Nanobody variants against a DUF2524 family protein

The surface covered by the nanobody lay along two helical stretches of its target, a DUF2524 family protein from Bacillales. It mixed aromatic rings and small residues such as glycine and alanine with polar and acidic side chains.

Target sequence: MATRQSVDHFLEQCEGALHFAEFEFNEASRQEHYDDEQFQNSQRYIEEALTDMEQLYASSNDQQREMLSRMKQQLNQLKNEMILLQH

Starting nanobody sequence: QLQLVESGGGLVQAGGSLRLSCTASGFTLEMGWFRQGPGKEREFVASIHASGGPTYYADSVKGRFTISRDNAKNTLYLQMNSLKSEDTAVYYCATPRSFLGDRDDEGGYSYWGKGTRVTVSS

Predicted structure:
């Protein structure tokens, strides 16, 4: 099955995953409308994005790699905050 | 478990209009509509980004169909105008899990509804 992915399309998807995870993180932090399944689901989306980013990064030019690196930093920061919240 | 439920299908005369809905049980990334006509392979119809902004259409439906979404309600829409007999199909909504798939390739979509039937009479 043929697959093509632009860096812009990938980053727009990552923005969606980041926004979802931020929402779930804030809900969990305030213990308001907490949904453990959705929290774990948002973590799974972040992990999928980080995994897919590694493949895209290898085939990207310097400008694209810079954009991917900025998104990677945001995803990792939230990933780590979510992990700490579960302690 | 993410669930997608389509509705709004039915029988309509050629030249008519119909609006399909797809309600998701939770958050979704990009969402798309696919269709499978009698004896045909399932084909891409339209997709929309998670943000609800950028949209994409198969050539056969450009100018006649409009995809939209309401993220507050986890609902995807397909407004179908100027319907033709060729539009007769079971319509499926879908959403990917992978971030690397092409938006018009069904292989990139992991969650699918059961479909809603649209029949366009001549």
């Amino acid at each position: 099955m043929a697959t093509r992915q632009s860096v812009d399309h990938f980053l727009e998807q990552c923005e969606g995953a980041l926004h979802f995870a931020e929402f779930e993180f804030n809900e969990a932090s305030r213990q308001e409308h907490y949904d453990d399944e959705q929290f774990q689901n948002s973590q799974r989306y972040i992990e999928e994005a980080l995994t897919d980013m590694e493949q895209l990064y290898a085939s990207s030019n310097d400008q694209q790699r810079e954009m991917l690196s900025r998104m990677k930093q945001q995803l990792n920061q939230l990933k780590n905050e979510m992990i700490l919240l579960q302690h | 478990q993410l669930q997608l439920v389509e509705s709004g299908g039915g029988l309509v005369q050629a030249g008519g209009s119909l609006r399909l809905s797809c309600t998701a049980s939770g958050f979704t990334l990009e969402m798309g509509w696919f269709r499978q006509g009698p004896g045909k392979e399932r084909e891409f119809v339209a997709s929309i980004h998670a943000s609800g902004g950028p949209t994409y259409y198969a050539d056969s439906v450009k100018g006649r169909f409009t995809i939209s979404r309401d993220n507050a309600k986890n609902t995807l829409y397909l407004q179908m105008n100027s319907l033709k007999s060729e539009d007769t199909a079971v319509y499926y909504c879908a959403t990917p899990r992978s971030f690397l798939g092409d938006r018009d390739d069904e292989g990139g979509y992991s969650y699918w509804g059961k479909g809603t039937r649209v029949t366009v009479s001549s």

Numbering ran sequentially along each chain, without an antibody scheme. All structures and outcomes here came from computational prediction, and none was measured in an assay. Each round made one mutation in the incumbent, the best nanobody design up to that point, and compared the two.

When Phe27 to Ser was introduced into the starting design in round one, predicted binding was greatly weakened. The phenylalanine had rested against the target's Gly16, Phe20 and Tyr45, and with serine the binder could not be placed reliably. A small polar side chain probably could not cover a patch of aromatic rings and exposed backbone.

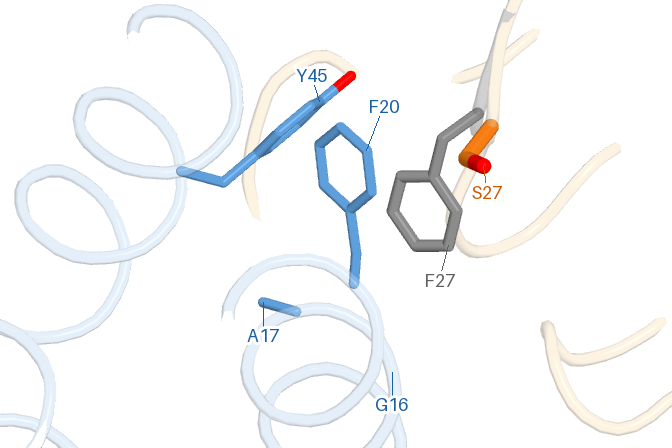
Binder Phe27 (gray) to Ser (orange), with the variant laid onto the earlier design's pose and target Gly16, Ala17, Phe20 and Tyr45 in blue. Here and below, any dashes link polar atoms that lie close in one sampled model; the text goes by what most predictions agree on, which may be fewer bonds.

With Glu30 to Arg in place in round two, the binder was predicted to fall far short of the incumbent. The glutamate had hydrogen bonded to the target's His9 and Gln13, and the variant had no dependable binding orientation. Arginine, longer and oppositely charged, was probably a poor fit among those polar groups.

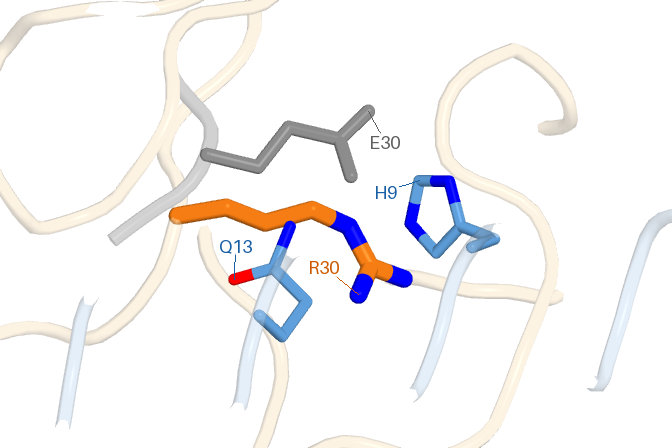
Binder Glu30 to Arg, with target His9 and Gln13.

The change in round three was His49 to Ser, and the predicted verdict was strongly stabilizing for binding. Histidine had leaned on the target's Glu12 and hydrogen bonded to it, whereas serine only grazed Glu12 and Gln13. Nearby, however, binder Ala50 gained packing and a backbone hydrogen bond with target Gln13, and binder Pro54 settled against target Glu12. Binder Arg97 also no longer sat close to the like charge of target Arg44. The smaller residue may have let the surrounding loop seat more closely, repaying the loss of a direct bond. This variant became the incumbent.

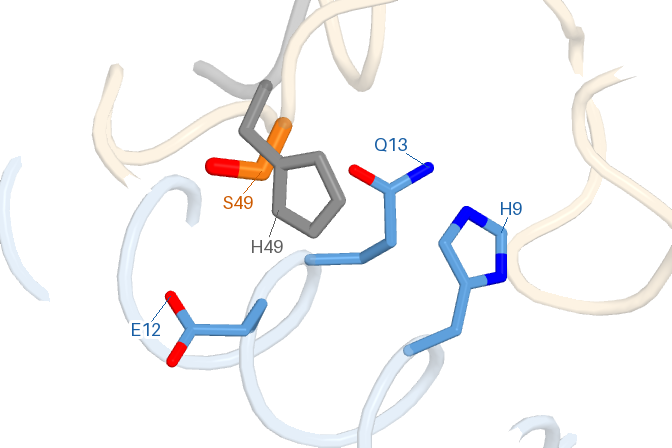
Binder His49 to Ser, with target His9, Glu12 and Gln13.

When Pro96 to Ala was introduced in round four, predicted binding improved, and the mutation was carried forward. Proline had brushed the target's Gln13, alanine made no lasting contact, and binder Leu29 lost its packing against Gln13. These contacts did not explain the gain, although removing the proline ring may have relaxed the backbone of the loop that followed.

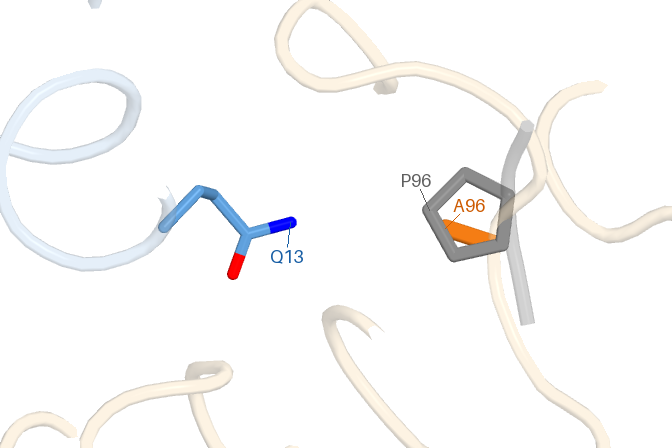
Binder Pro96 to Ala, with target Gln13.

With Arg97 to Tyr in place in round five, the binder underperformed the incumbent in the prediction. Both side chains made only glancing contact with the target's Glu48, so the contacts offered no clear cause. The rigid ring may have been harder to accommodate there.

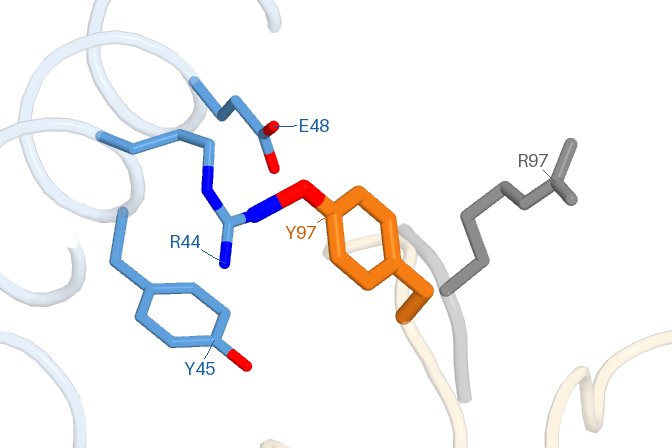
Binder Arg97 to Tyr, with target Arg44, Tyr45 and Glu48.

Round six changed Phe99 to Leu, which was computed to be strongly destabilizing for binding. The ring had spanned both helical stretches, touching the target's Phe10, Gln13, Cys14 and Ala17 on one and Tyr45, Glu48, Ala49 and Asp52 on the other. Leucine reached only Phe10, Gln13, Cys14 and Ala49. The backbone hydrogen bond from this position to target Asp52 disappeared, as did the one from binder Glu30 to target Gln13. Hydrophobic character alone apparently could not replace a broad ring.

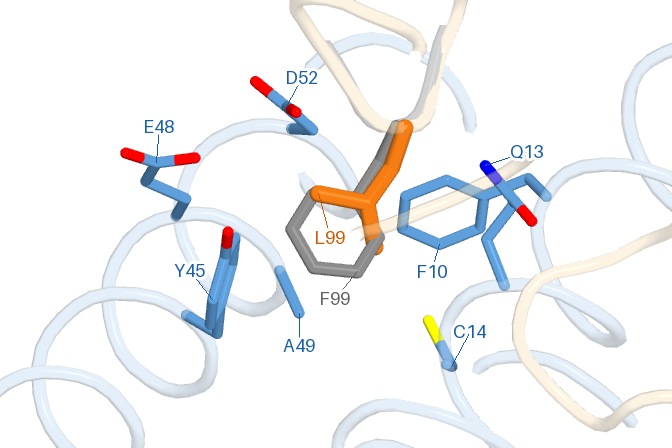
Binder Phe99 to Leu, with target Phe10, Gln13, Cys14, Tyr45, Glu48, Ala49 and Asp52.

When Leu100 to Asn was introduced in round seven, modelled binding was weakened. Leucine had lain against the target's Phe10, Asp52, Gln55 and Leu56, while asparagine only skimmed Phe10, Asp52 and Gln55. A side chain that was both short and polar may have been a poor match for this partly hydrophobic patch.

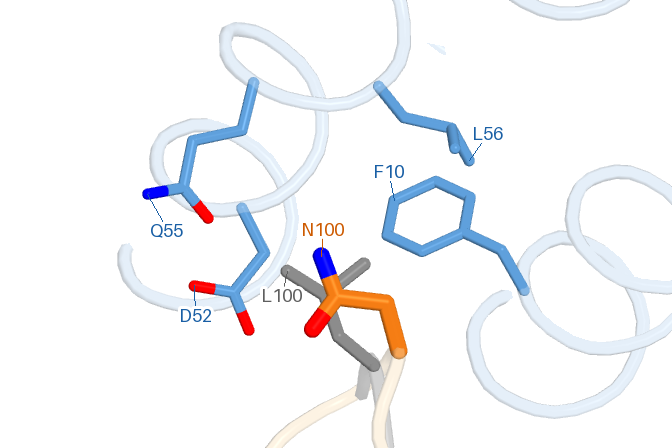
Binder Leu100 to Asn, with target Phe10, Asp52, Gln55 and Leu56.

With Phe27 to Val in place in round eight, the binder was predicted to trail the incumbent by a wide margin. Phenylalanine had covered the target's Gly16, Ala17, Phe20 and Tyr45, with a backbone hydrogen bond to Tyr45. Valine, like serine, gave no trustworthy arrangement of the complex, suggesting that the ring's size and shape mattered beyond its being nonpolar.

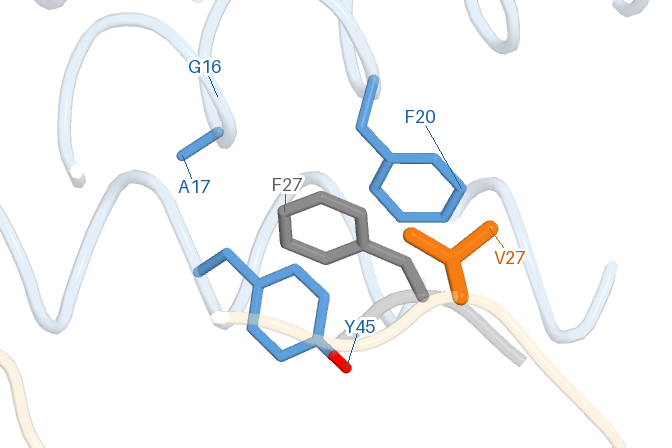
Binder Phe27 to Val, with target Gly16, Ala17, Phe20 and Tyr45.

The mutation in round nine was Gly101 to Arg, and the prediction judged it destabilizing for binding. Both residues made a backbone hydrogen bond to the target's His9, leaving the decline unexplained by contacts. The loop may have benefited from glycine's flexibility or small size.

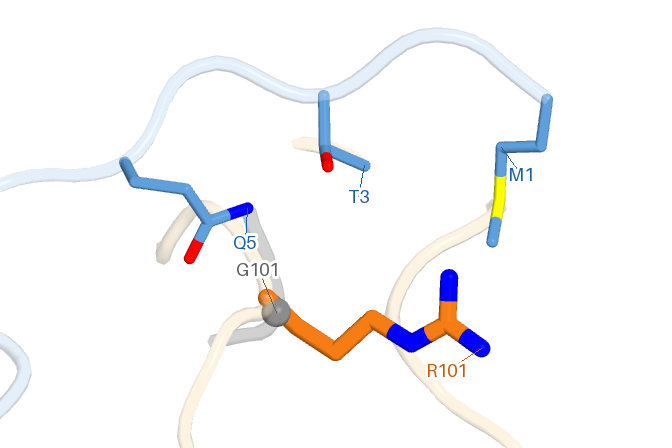
Binder Gly101 to Arg, with target Met1, Thr3 and Gln5.

When Thr28 to Tyr was introduced in round ten, predicted binding fell sharply. Tyrosine touched the target's Tyr45 as lightly as threonine had, while binder Glu30 lost its hydrogen bond to target His9. The added bulk seemed to disturb a nearby interaction without supplying one of its own.

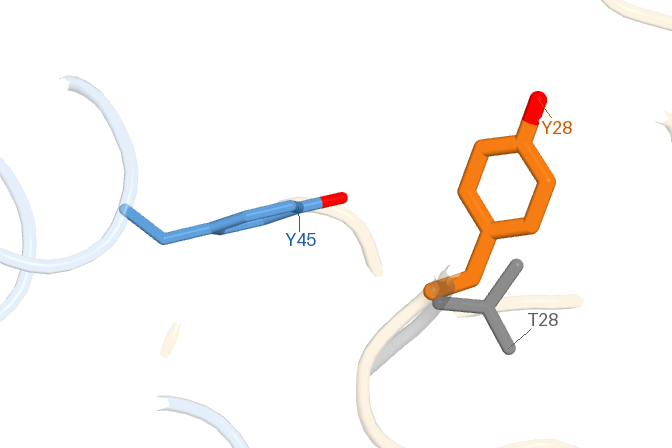
Binder Thr28 to Tyr, with target Tyr45.

With Gly108 to Tyr in place in round eleven, the binder was predicted to outperform the incumbent, and it took over that role. Glycine had made no persistent contact, whereas tyrosine hydrogen bonded to the target's Gln13. A long side chain tipped with a hydroxyl probably helped by reaching a polar partner across a gap that glycine could not span.

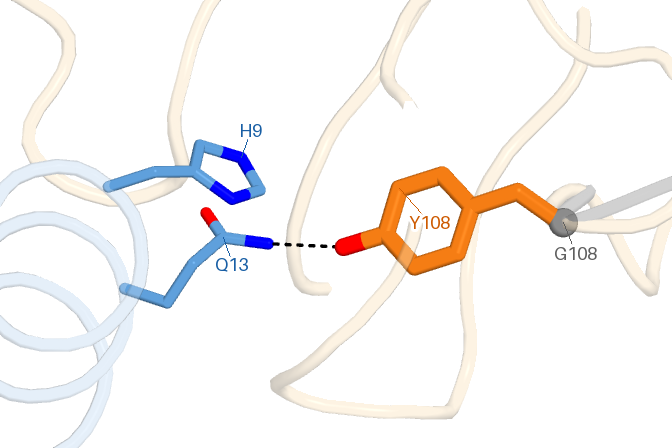
Binder Gly108 to Tyr, with target His9 and Gln13.

Round twelve changed Ala50 to Lys, with a computed verdict of strongly destabilizing for binding. Lysine kept the backbone hydrogen bond to the target's Gln13 but lost alanine's packing there. Also lost were the bond between the backbones of binder Ser51 and target Glu12, binder Phe27's backbone bond to target Tyr45, and binder Arg97's salt bridge with target Glu48. Arg97 instead lay near the positive charge of target Arg44. New contacts from binder Leu29 to target Gln13 and binder Ser49 to target Glu12 did not compensate. The long, charged side chain probably unsettled a closely seated loop.

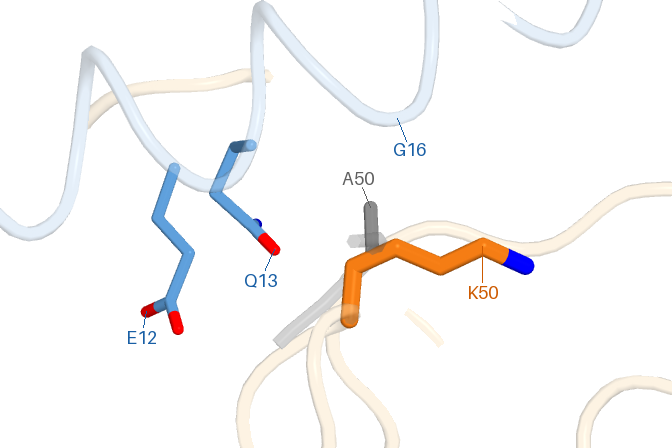
Binder Ala50 to Lys, with target Glu12, Gln13 and Gly16.

When Phe99 to Leu was introduced again in round thirteen, now alongside binder Tyr108, predicted binding was weakened, though less severely than before. Leucine retained contact with the target's Glu48 this time but still lost Ala17, Tyr45 and Asp52. Binder Arg97 traded its salt bridge with target Glu48 for proximity to target Arg44. In both backgrounds, leucine appeared to underfill the site.

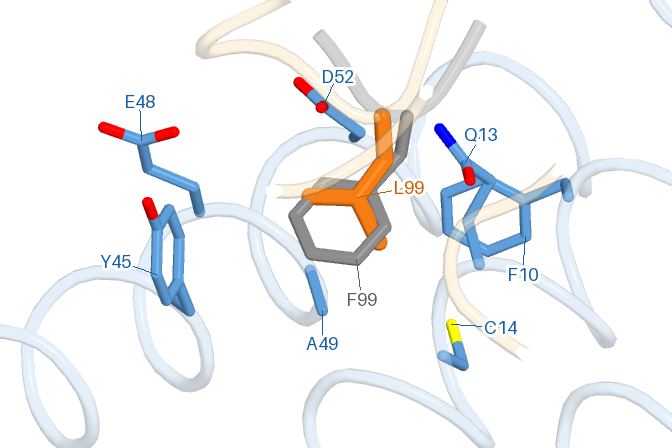
Binder Phe99 to Leu, with target Phe10, Gln13, Cys14, Tyr45, Glu48, Ala49 and Asp52.

With Leu29 to Phe in place in round fourteen, the binder greatly underperformed the incumbent in the prediction. The ring kept leucine's contact with the target's Tyr45 and added Ala17. Binder Arg103 gained a salt bridge with target Glu12, and binder Tyr108 a hydrogen bond to target His9. However, binder Phe27 lost its packing on target Ala17 and its backbone bond to Tyr45, and binder Ala50 lost its packing on target Gln13. The new ring may have competed with Phe27 for space, displacing contacts worth more than those it brought.

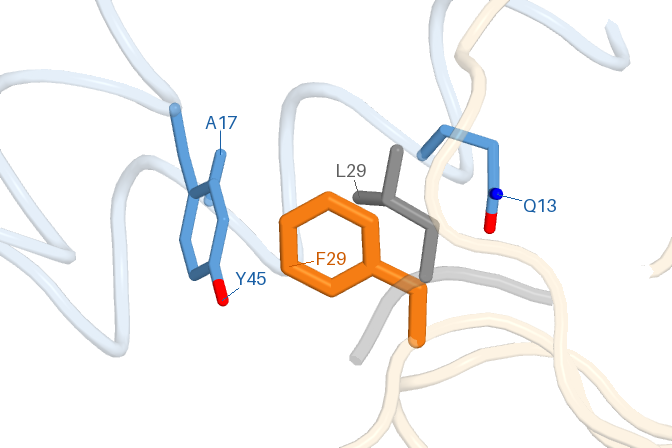
Binder Leu29 to Phe, with target Gln13, Ala17 and Tyr45.

The change in round fifteen was Arg97 to Asn, and it was predicted to be neutral for binding, so the incumbent stayed. Arginine's salt bridge with the target's Glu48 gave way to a faint contact. That bridge apparently contributed little overall, as is common when water competes for charged groups.

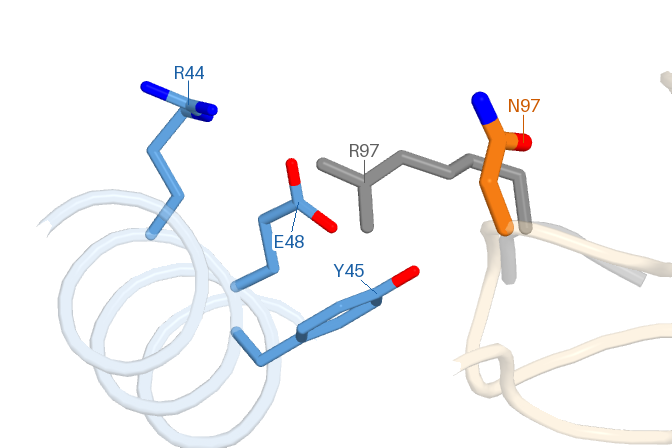
Binder Arg97 to Asn, with target Arg44, Tyr45 and Glu48.

When Phe99 to Val was introduced in round sixteen, modelled binding was greatly weakened. Where phenylalanine had bridged the target's two helical stretches, valine left the binder without a reliable placement. Shorter than leucine and branched next to the backbone, it probably filled even less of the site.

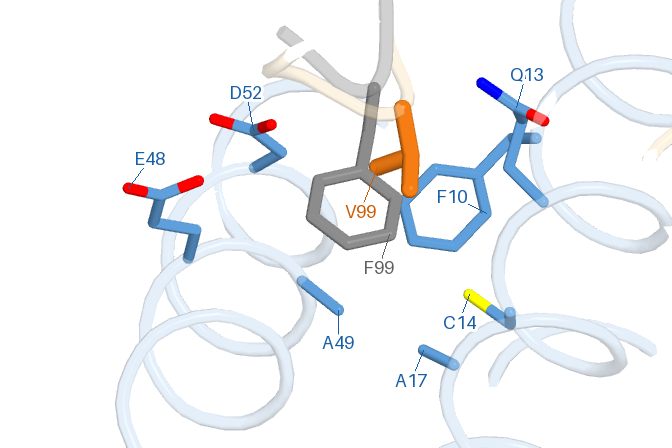
Binder Phe99 to Val, with target Phe10, Gln13, Cys14, Ala17, Glu48, Ala49 and Asp52.

With Leu100 to Val in place in round seventeen, the binder roughly matched the incumbent in predicted binding and did not replace it. Leucine had rested on the target's Phe10, Asp52 and Leu56, and valine kept only Phe10. The longer reach seemed dispensable in this design.

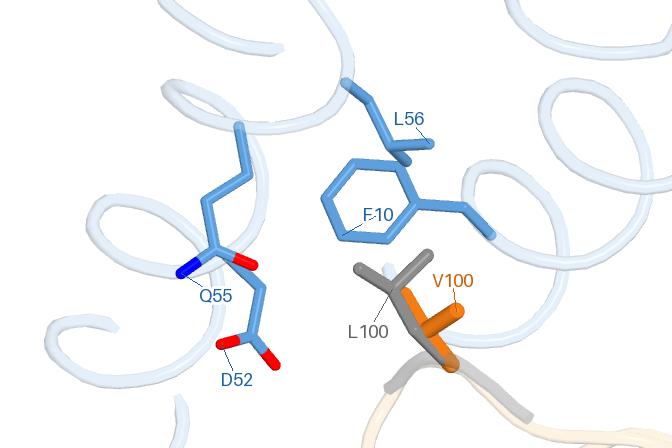
Binder Leu100 to Val, with target Phe10, Asp52, Gln55 and Leu56.

Round eighteen changed Glu30 to Ser, which was computed to be destabilizing for binding. Serine preserved the backbone hydrogen bond to the target's Gln13 but lost the bond to His9, and a new bond from binder Tyr108 to that histidine did not make up the difference. Together with the arginine result, this suggested that the position favored a hydrogen bond acceptor with glutamate's reach.

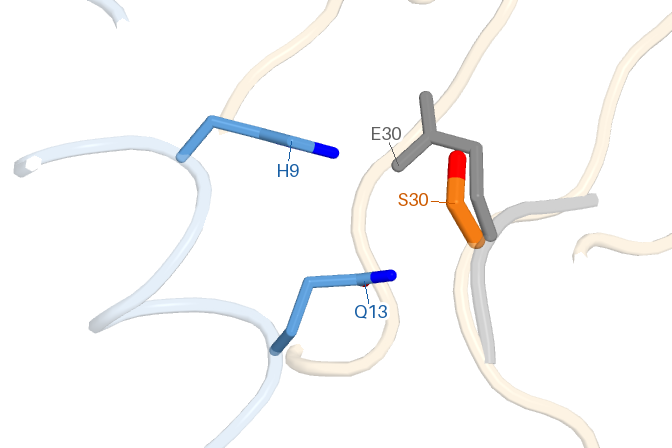
Binder Glu30 to Ser, with target His9 and Gln13.

When Leu100 to Gln was introduced in round nineteen, predicted binding was left essentially unchanged, and leucine was retained. Packing against the target's Phe10, Asp52 and Leu56 faded to light contact. Binder Phe99 also lost its packing on target Asp52, while binder Leu29 gained some on target Gln13. Close hydrophobic packing at binder position 100 therefore seemed optional, and the earlier asparagine penalty may have reflected that residue's geometry or the different background.

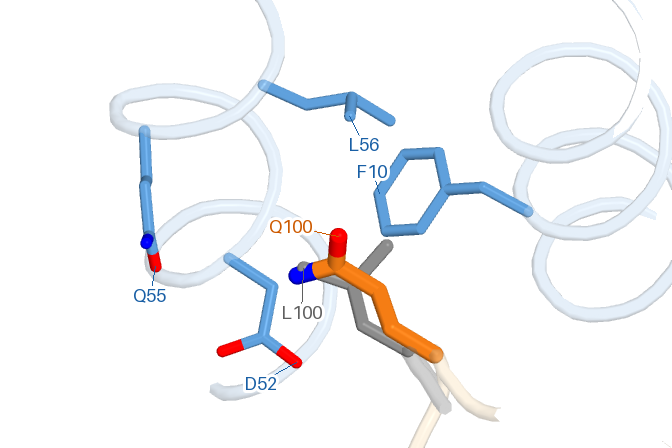
Binder Leu100 to Gln, with target Phe10, Asp52, Gln55 and Leu56.

The best design overall came from round eleven and combined His49 to Ser, Pro96 to Ala and Gly108 to Tyr. Its predicted binding was far better than that of the start, and its interface was modelled with confidence.

Final nanobody sequence: QLQLVESGGGLVQAGGSLRLSCTASGFTLEMGWFRQGPGKEREFVASISASGGPTYYADSVKGRFTISRDNAKNTLYLQMNSLKSEDTAVYYCATARSFLGDRDDEGYYSYWGKGTRVTVSS

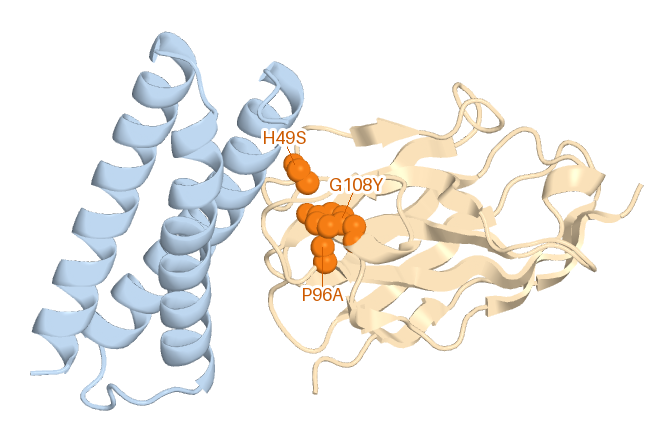
The whole final complex, with the target pale blue, the binder pale orange and the side chains that differ from the start as orange spheres.

Taken together, the predictions favored a binder anchored by two aromatic side chains. Binder Phe27 covered the target patch of Gly16, Ala17, Phe20 and Tyr45, while binder Phe99 spanned the helices from target Phe10 and Cys14 to Ala49 and Asp52. Every smaller replacement tried at either position lowered predicted binding, even when it was hydrophobic.

Along the target's polar strip of His9, Glu12 and Gln13, the predictions favored well-placed hydrogen bonds and a close backbone approach. On the binder, this meant glutamate at 30, tyrosine at 108 and small residues at 49 and 50, with Ser51 and Pro54 lying against target Glu12. Alanine was preferred to proline at binder position 96, for reasons the contacts did not reveal. Binder positions 97 and 100 offered some latitude, with asparagine tolerated at the former and valine or glutamine at the latter, although tyrosine at 97 and asparagine at 100 were disfavored in an earlier background.

The main things to avoid in the binder, on these predictions, were shrinking either aromatic anchor, shortening Glu30 or reversing its charge, and adding bulk at Thr28, Leu29, Ala50 or Gly101. Extra size was favored only at position 108, where it reached a polar partner from a site that had made no lasting contact with the target.